Side-chain replacements in a minibinder against a DUF1877 family protein

The binder covered a surface of the target, a DUF1877 family protein, made mostly of loops, with smaller contributions from helix and strand residues. The 78-residue minibinder met this surface mainly through its second and third helices. All structures and binding changes described here came from computational prediction, and none was measured in a laboratory.

Target sequence: MGMIGCYTKISEENVFKLQQAEENLQDFVFEDANENSTINIDKAWHAIHFTLTGCPFGGDDDNIFSKLVLSGNILMEIDGEFPVMLITANDVKKLSKAMNSLEEQAFRKRFNINEMLENNIYPVMNDESEDDFFEYVWANLIELKKFIQEASDDGLAVIFFIM

Starting binder sequence: SDPELERARAEYEERLRAEGAEASEEDRMSLDMLEGAYNYFDVLARLAEEVEGDPALAAKYRRTMRLIKLMIKFVLSR

Predicted structure:
């Protein structure tokens, strides 16, 4: 079974409700999300994080891309589930601007499968074709870019979790 | 060394044993990656605190360790 990275748009009002520690708000977020409020980027999340930050985990606080996947801003913990991480509406706007400046060639230049293997980036394997893995990661990043732009345009926050 | 992780790992191994199964290749790779990263950041946090005298940096590394710990628990619990 794999680790699938998922994103859901959420209003700042609903973030506030969750921060007030109301029981079963997770049912609200996960069970009632509509098709247009959620995407997944499959297993691409770790390679995206590493390529944009240079770090397997964390990253420079001044690099807004450190918040795109593994922000570390834990909104809630659910027993037996991946913690729900928050990207605030303000950070969504900053990410959207930064992602709009991200060119494919610039991302390709940073993309390095040997460094990913050395840093144990999930799910890179020894016999992975770099061109094939790049196409896979880039396709998912482009879908994430569109999603982040939509959230930004609507003034929404975004949550990230792994399924 | 972390009692919660030790318990989670023991429960995972017992489920595999009860099912007559071995860890999948994906689980082995994921856990190797996550546990290696956890230990690496533990070393960094201790160096930041004990050698550099920088508790803010140590705290940053420990927040990263907490995220990694939750990811390990996720892999072990499903």

Each design was built from and compared with the working design, the best one so far, which was initially the starting binder.

The affinity of the Met33Asn/Met71Tyr design was estimated to be far lower than that of the working design. In helix 2, Met33 had rested against target His46, Phe57, Asn120 and Tyr122, while in helix 3, Met71 had met target Trp45, Phe57 and Phe82. The variant could not be placed reliably on the target. Flexible, nonpolar methionines probably suited these aromatic surroundings, but the two effects could not be separated.

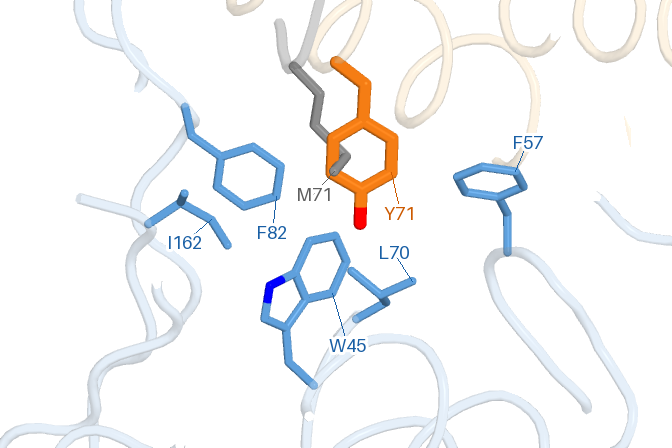
Met71Tyr with target Trp45, Phe57 and Phe82, showing the old side chain in gray, the new one in orange and target residues in blue. Dashes in these pictures mark polar contacts in a single prediction; only those that persist from model to model count as bonds in the text.

Met71Tyr/Arg78Lys was expected to weaken the complex greatly. The binder's terminal Arg78 had hydrogen-bonded to the backbone of target Met1 and Gly2, and again no dependable binding geometry emerged. The recurrence of Tyr71 suggested that a rigid ring fitted poorly there, although it was never tested alone.

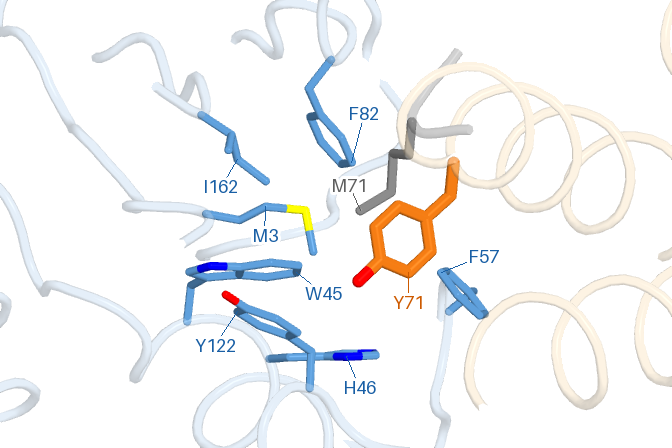
Met71Tyr with target Trp45, His46, Phe57 and Phe82.

Predicted binding strength for Ile68Trp/Leu70Tyr, both in helix 3, seemed lower than for the working design. Ile68 had contacted target Phe57, whereas Trp68 lay against His46 and Asn120. Leu70 had contacted target Glu77 and Pro83, whereas Tyr70 hydrogen-bonded to Glu77 and met Ile74, Phe82 and Pro83. The binder shifted, suggesting that the larger rings made their contacts at the expense of the original fit.

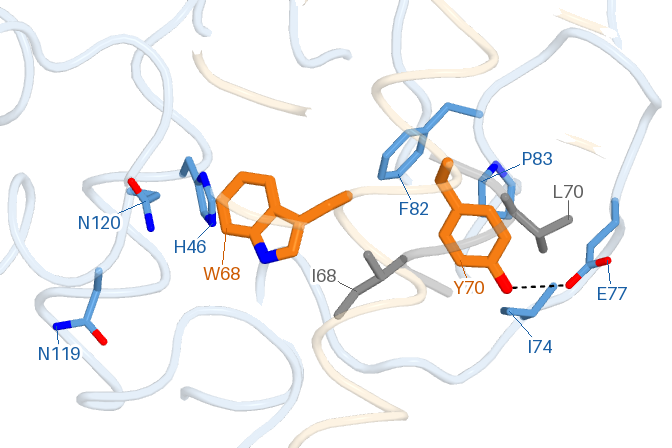
Leu70Tyr and Ile68Trp with target His46, Glu77, Pro83 and Asn120.

In the model, Glu26Val/Leu67Pro lowered affinity sharply. Glu26, in helix 2, had formed a salt bridge with target Lys43 and a hydrogen bond with Tyr122, but Val26 only grazed target Gly2 and Tyr122. Pro67 kept the leucine's contact with target Met85, though proline may have strained helix 3. The salt bridge from binder Lys60 to target Asp61 also disappeared.

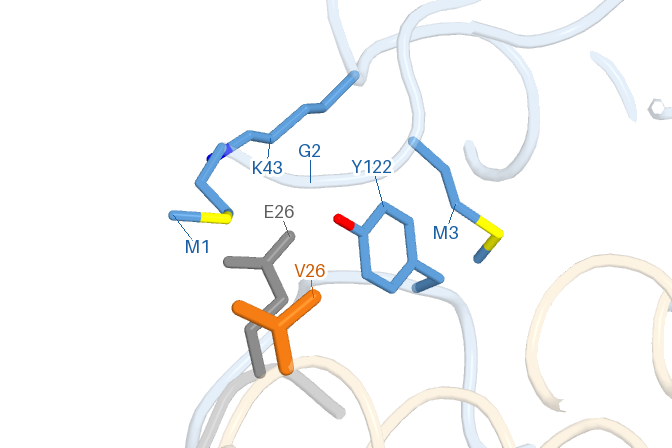
Glu26Val with target Gly2, Lys43 and Tyr122.

The Met33Phe design was predicted to bind much less tightly than the working design. The ring retained target Phe57 and Asn120 but exchanged His46 and Tyr122 for Pro56 and Asn119, and binder Lys60 lost its hydrogen bond to the backbone of target Gly59. Hydrophobic character alone was apparently insufficient at position 33.

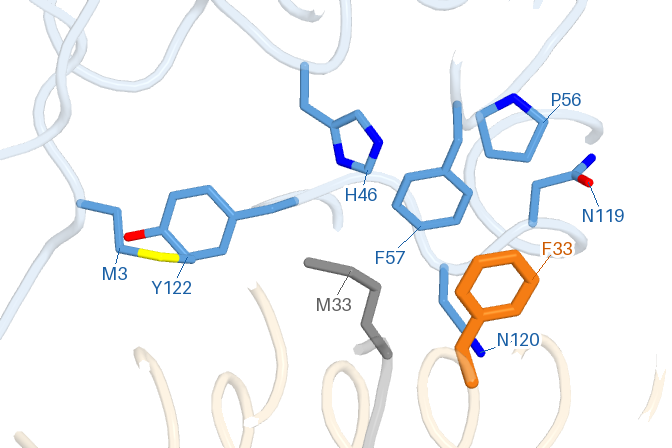
Met33Phe with target His46, Pro56, Phe57, Asn120 and Tyr122.

The affinity of the Glu26Gln design was estimated to be below that of the working design. Glutamine preserved the hydrogen bond to target Tyr122 but lost the Lys43 salt bridge and the contacts with target Met1 and Gly2. Because the two side chains are similar in size, the missing charge was the likely cause.

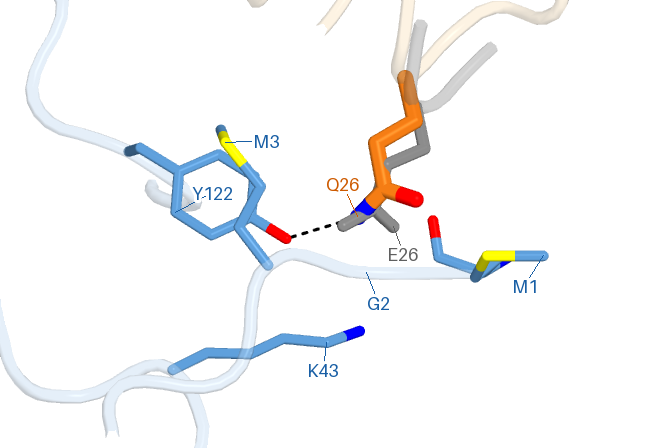
Glu26Gln with target Met1, Lys43 and Tyr122.

Glu26Arg/Phe74Tyr was expected to weaken the complex substantially. Arg26 hydrogen-bonded to the backbone of target Met1 but no longer engaged Tyr122 or Lys43, whose positive charge would tend to repel it. In helix 3, Tyr74 kept the phenylalanine's contacts with target Glu81, Phe82 and Ile162 but lost Met163. Either replacement could have contributed.

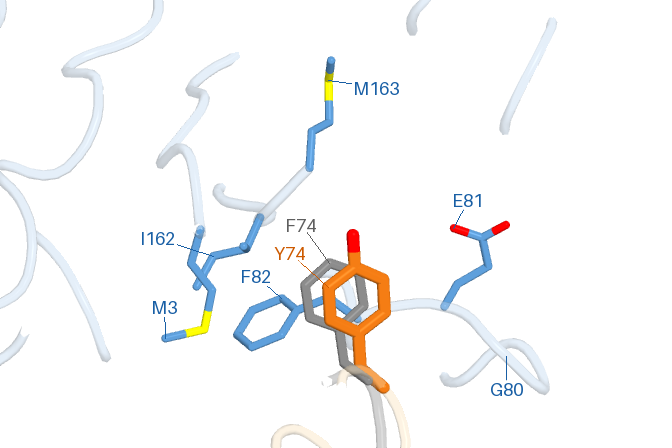
Phe74Tyr with target Glu81, Phe82, Ile162 and Met163.

Computed binding strength for Lys60Asn appeared lower than for the working design. From helix 3, the lysine had reached both the carboxylate of target Asp61 and the backbone of Gly59. Asparagine made no lasting contact, presumably because it was short and uncharged.

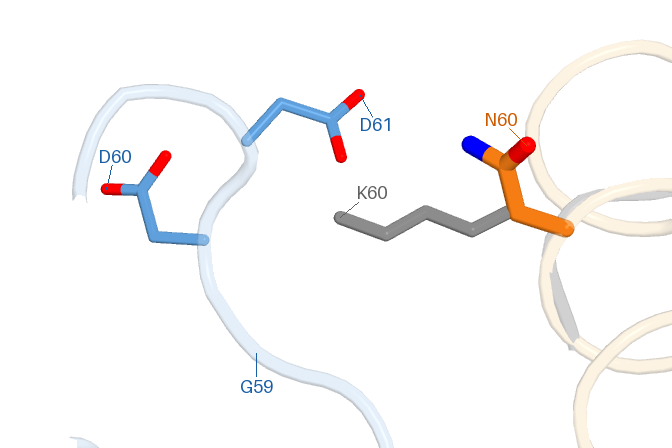
Lys60Asn with target Gly59, Asp60 and Asp61.

Ser30Tyr/Arg78Ser reduced the modelled affinity. Ser30, in helix 2, had only brushed target Met3 and Tyr122, whereas tyrosine lay against both and hydrogen-bonded to target His46. However, binder Glu26 lost its salt bridge, and Ser78 gave up the arginine's hold on the target's amino terminus. These losses seemed to outweigh the added contacts.

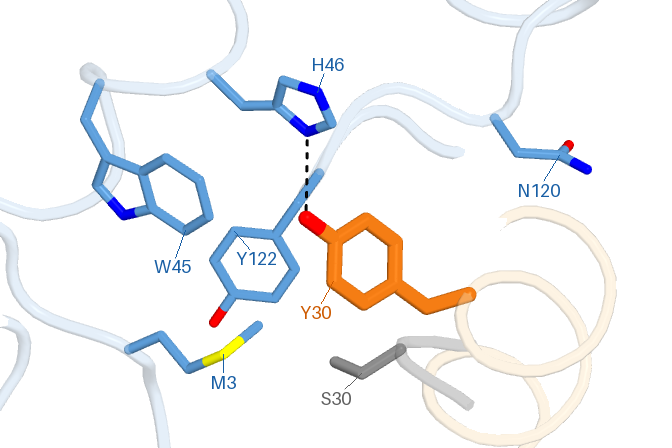
Ser30Tyr with target Met3, His46 and Tyr122.

The affinity of the Glu26Asp design was estimated to be higher than that of the working design. Aspartate kept the salt bridge to target Lys43 and the hydrogen bond to Tyr122 while releasing Met1, and binder Arg78 settled against target Gly2. The shorter acid may have held the same polar partners with less flexibility to surrender on binding. This became the working design.

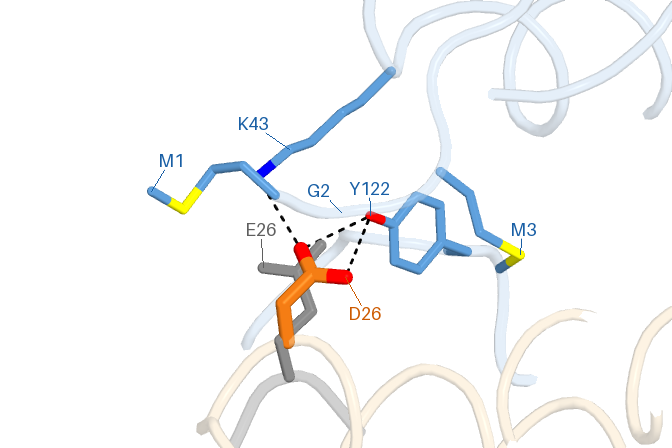
Glu26Asp with target Met1, Gly2, Lys43 and Tyr122.

Ala23Ser/Asp32His was expected to leave the strength of the complex about unchanged. Neither residue at loop position 23 engaged the target consistently. In helix 2, a backbone hydrogen bond from Asp32 to target Asn120 gave way to a glancing contact. Both positions appeared peripheral, and the pair was not carried forward.

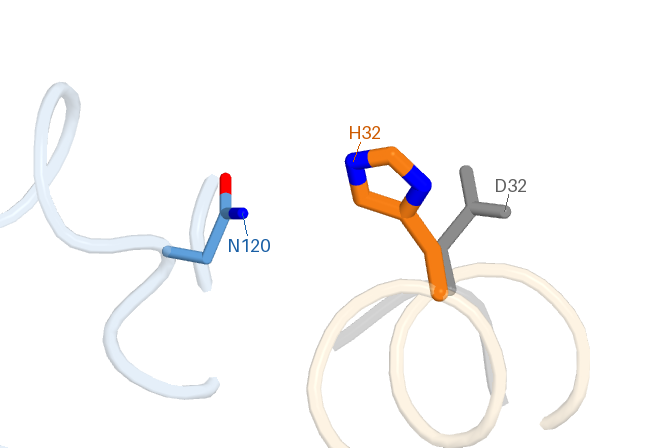
Asp32His with target Asn120.

Predicted binding strength for Leu70Asn seemed far lower than for the working design. Leucine had fitted against target Glu77 and Pro83, whereas asparagine merely skimmed them and Glu81. Neighboring binder Met71 also lost target Trp45. A new salt bridge from binder Lys73 to target Asp79 apparently could not make up for the lost nonpolar contact.

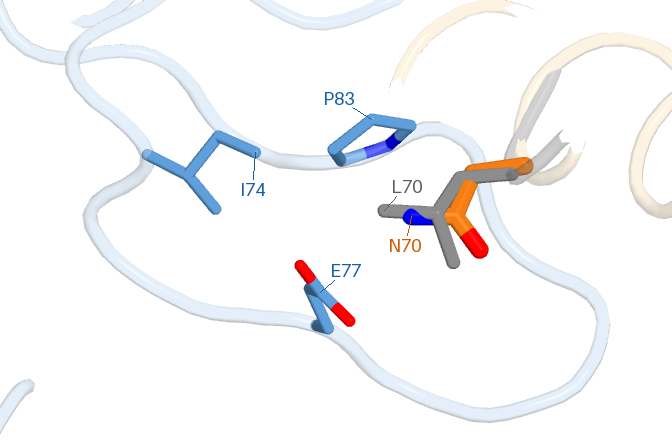
Leu70Asn with target Ile74, Glu77 and Pro83.

Met33Phe, now made in the Asp26 background, lowered the computed affinity greatly. The ring contacted target His46, Phe57 and Asn120 but again lacked the methionine's contact with Tyr122, and binder Arg78 no longer rested against target Gly2. Both backgrounds suggested that spanning this site called for a flexible chain.

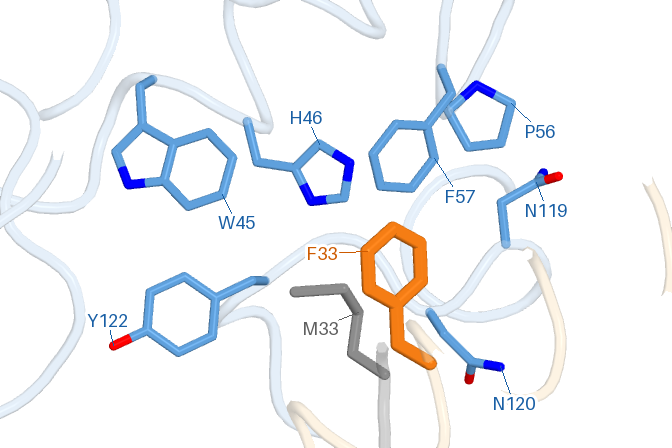
Met33Phe with target His46, Phe57, Asn120 and Tyr122.

The Thr64Ile/Met71Ile design was predicted to bind less tightly than the working design. In helix 3, Ile64 kept the threonine's contact with target Phe57 and added Gly58. Ile71 retained target Phe82 but lost Trp45 and Phe57, probably because the branched side chain lacked methionine's reach. Neither replacement was isolated.

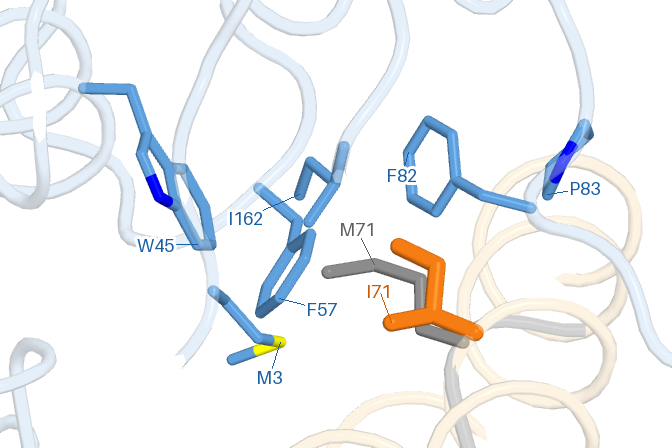
Met71Ile with target Trp45, Phe57 and Phe82.

The affinity of the Asp27Glu/Met29Gln design was estimated to exceed that of the working design. Met29, in helix 2, had lain against target Pro123 and Met125. Glutamine stayed against Pro123 and hydrogen-bonded to the backbone of target Pro123 and Val124, as an amide can where a loop leaves its peptide groups free. Binder position 27 had no persistent contact before or after, so the new hydrogen bonds were a plausible but unproven explanation. Both replacements entered the working design.

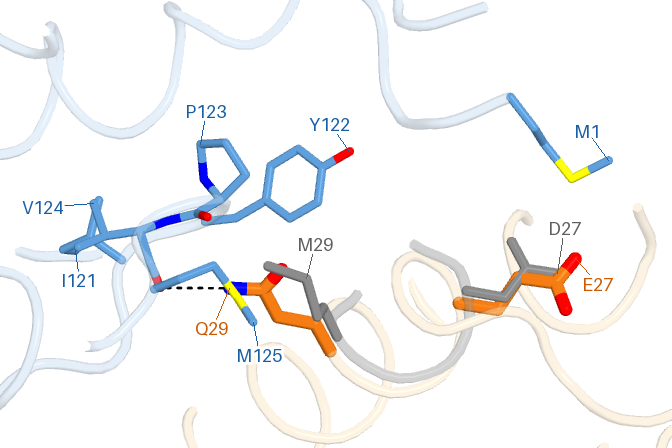
Met29Gln and Asp27Glu with target Pro123, Val124 and Met125.

Ser30Asn/Leu70Asn was expected to weaken the complex severely. Ser30 had sat lightly beside target Met3 and Tyr122, and binder Leu70 against target Glu77 and Pro83, but the variant's placement was too uncertain to assign new contacts. The result agreed with that for Leu70Asn alone and left the share of Asn30 unknown.

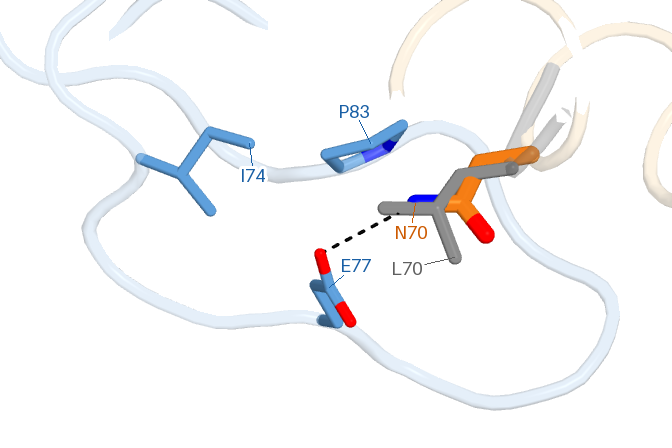
Leu70Asn with target Ile74, Glu77 and Pro83.

Modelled binding strength for Ser30Asn/Asp32His seemed much lower than for the working design. Asn30 pressed closer than serine to target Met3 and Tyr122, while binder Asp26 lost both target Lys43 and Tyr122. His32, like the aspartate, scarcely reached target Asn120, and it had been tolerated earlier. As with Tyr30, a larger residue one helical turn from position 26 may have displaced the acid.

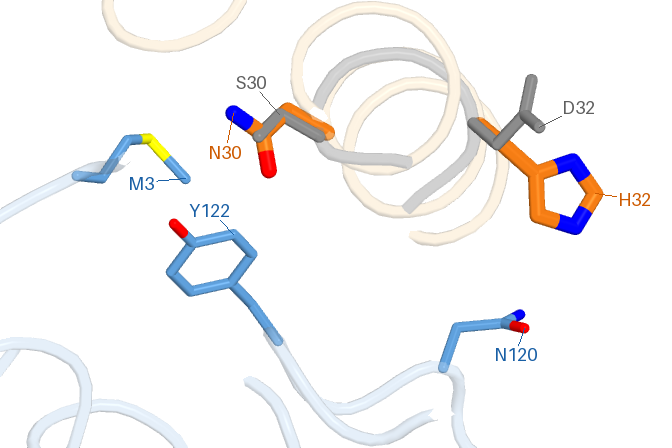
Ser30Asn and Asp32His with target Met3, Asn120 and Tyr122.

Gln29Glu/Thr64Val cut the predicted affinity steeply. Glu29 contacted target Met125 but lost the hydrogen bonds to Pro123 and Val124, perhaps because a carboxylate, unlike an amide, cannot donate to backbone carbonyls. Val64 sat against target Phe57, which threonine had only grazed in this background. The individual effects remained unresolved.

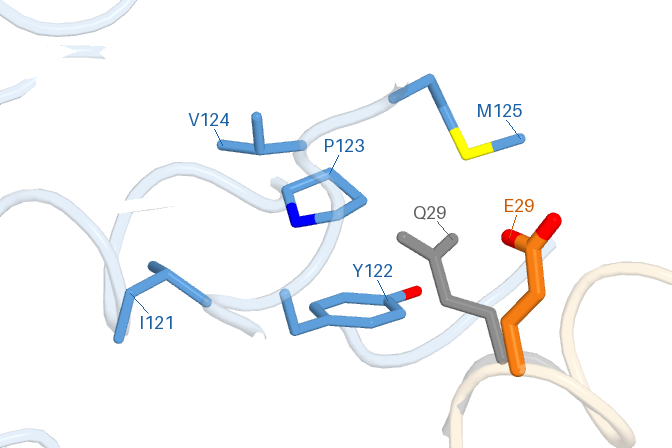
Gln29Glu with target Pro123, Val124 and Met125.

The best design overall was Glu26Asp/Asp27Glu/Met29Gln, which had a confidently modelled interface and was predicted to bind more tightly than the starting binder.

Final binder sequence: SDPELERARAEYEERLRAEGAEASEDERQSLDMLEGAYNYFDVLARLAEEVEGDPALAAKYRRTMRLIKLMIKFVLSR

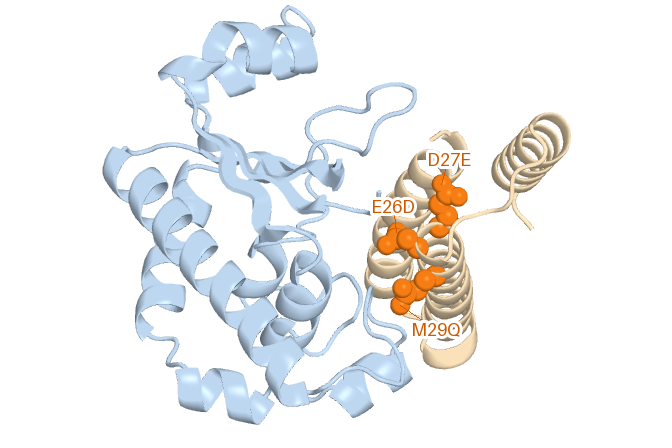
The whole final complex, with the target in pale blue, the binder in pale orange and the side chains that differ from the start as orange spheres.

Taken together, the predictions favored a nonpolar center on the binder, with Met33, Leu34, Ala37, Phe41, Ile68 and Met71 gathered around target Phe57. Binder Leu67, Leu70 and Phe74 extended this surface over target Met85, Pro83 and Phe82. Methionine was preferred to phenylalanine at 33 and leucine to asparagine at 70, while support for methionine at 71 came from paired replacements only.

Around that center, the predictions favored a short acid at binder position 26 for target Lys43 and Tyr122, a lysine at 60 for target Asp61 and, probably, a neutral amide at 29 for the target backbone at Pro123 and Val124. Binder Arg66 and Arg78 added links to target Glu77 and Gly2. The predictions disfavored removing the charge at 26 or 60 and, on the evidence of paired replacements, enlarging Ser30, placing bulky rings at 68, 70 or 71, or putting proline into helix 3.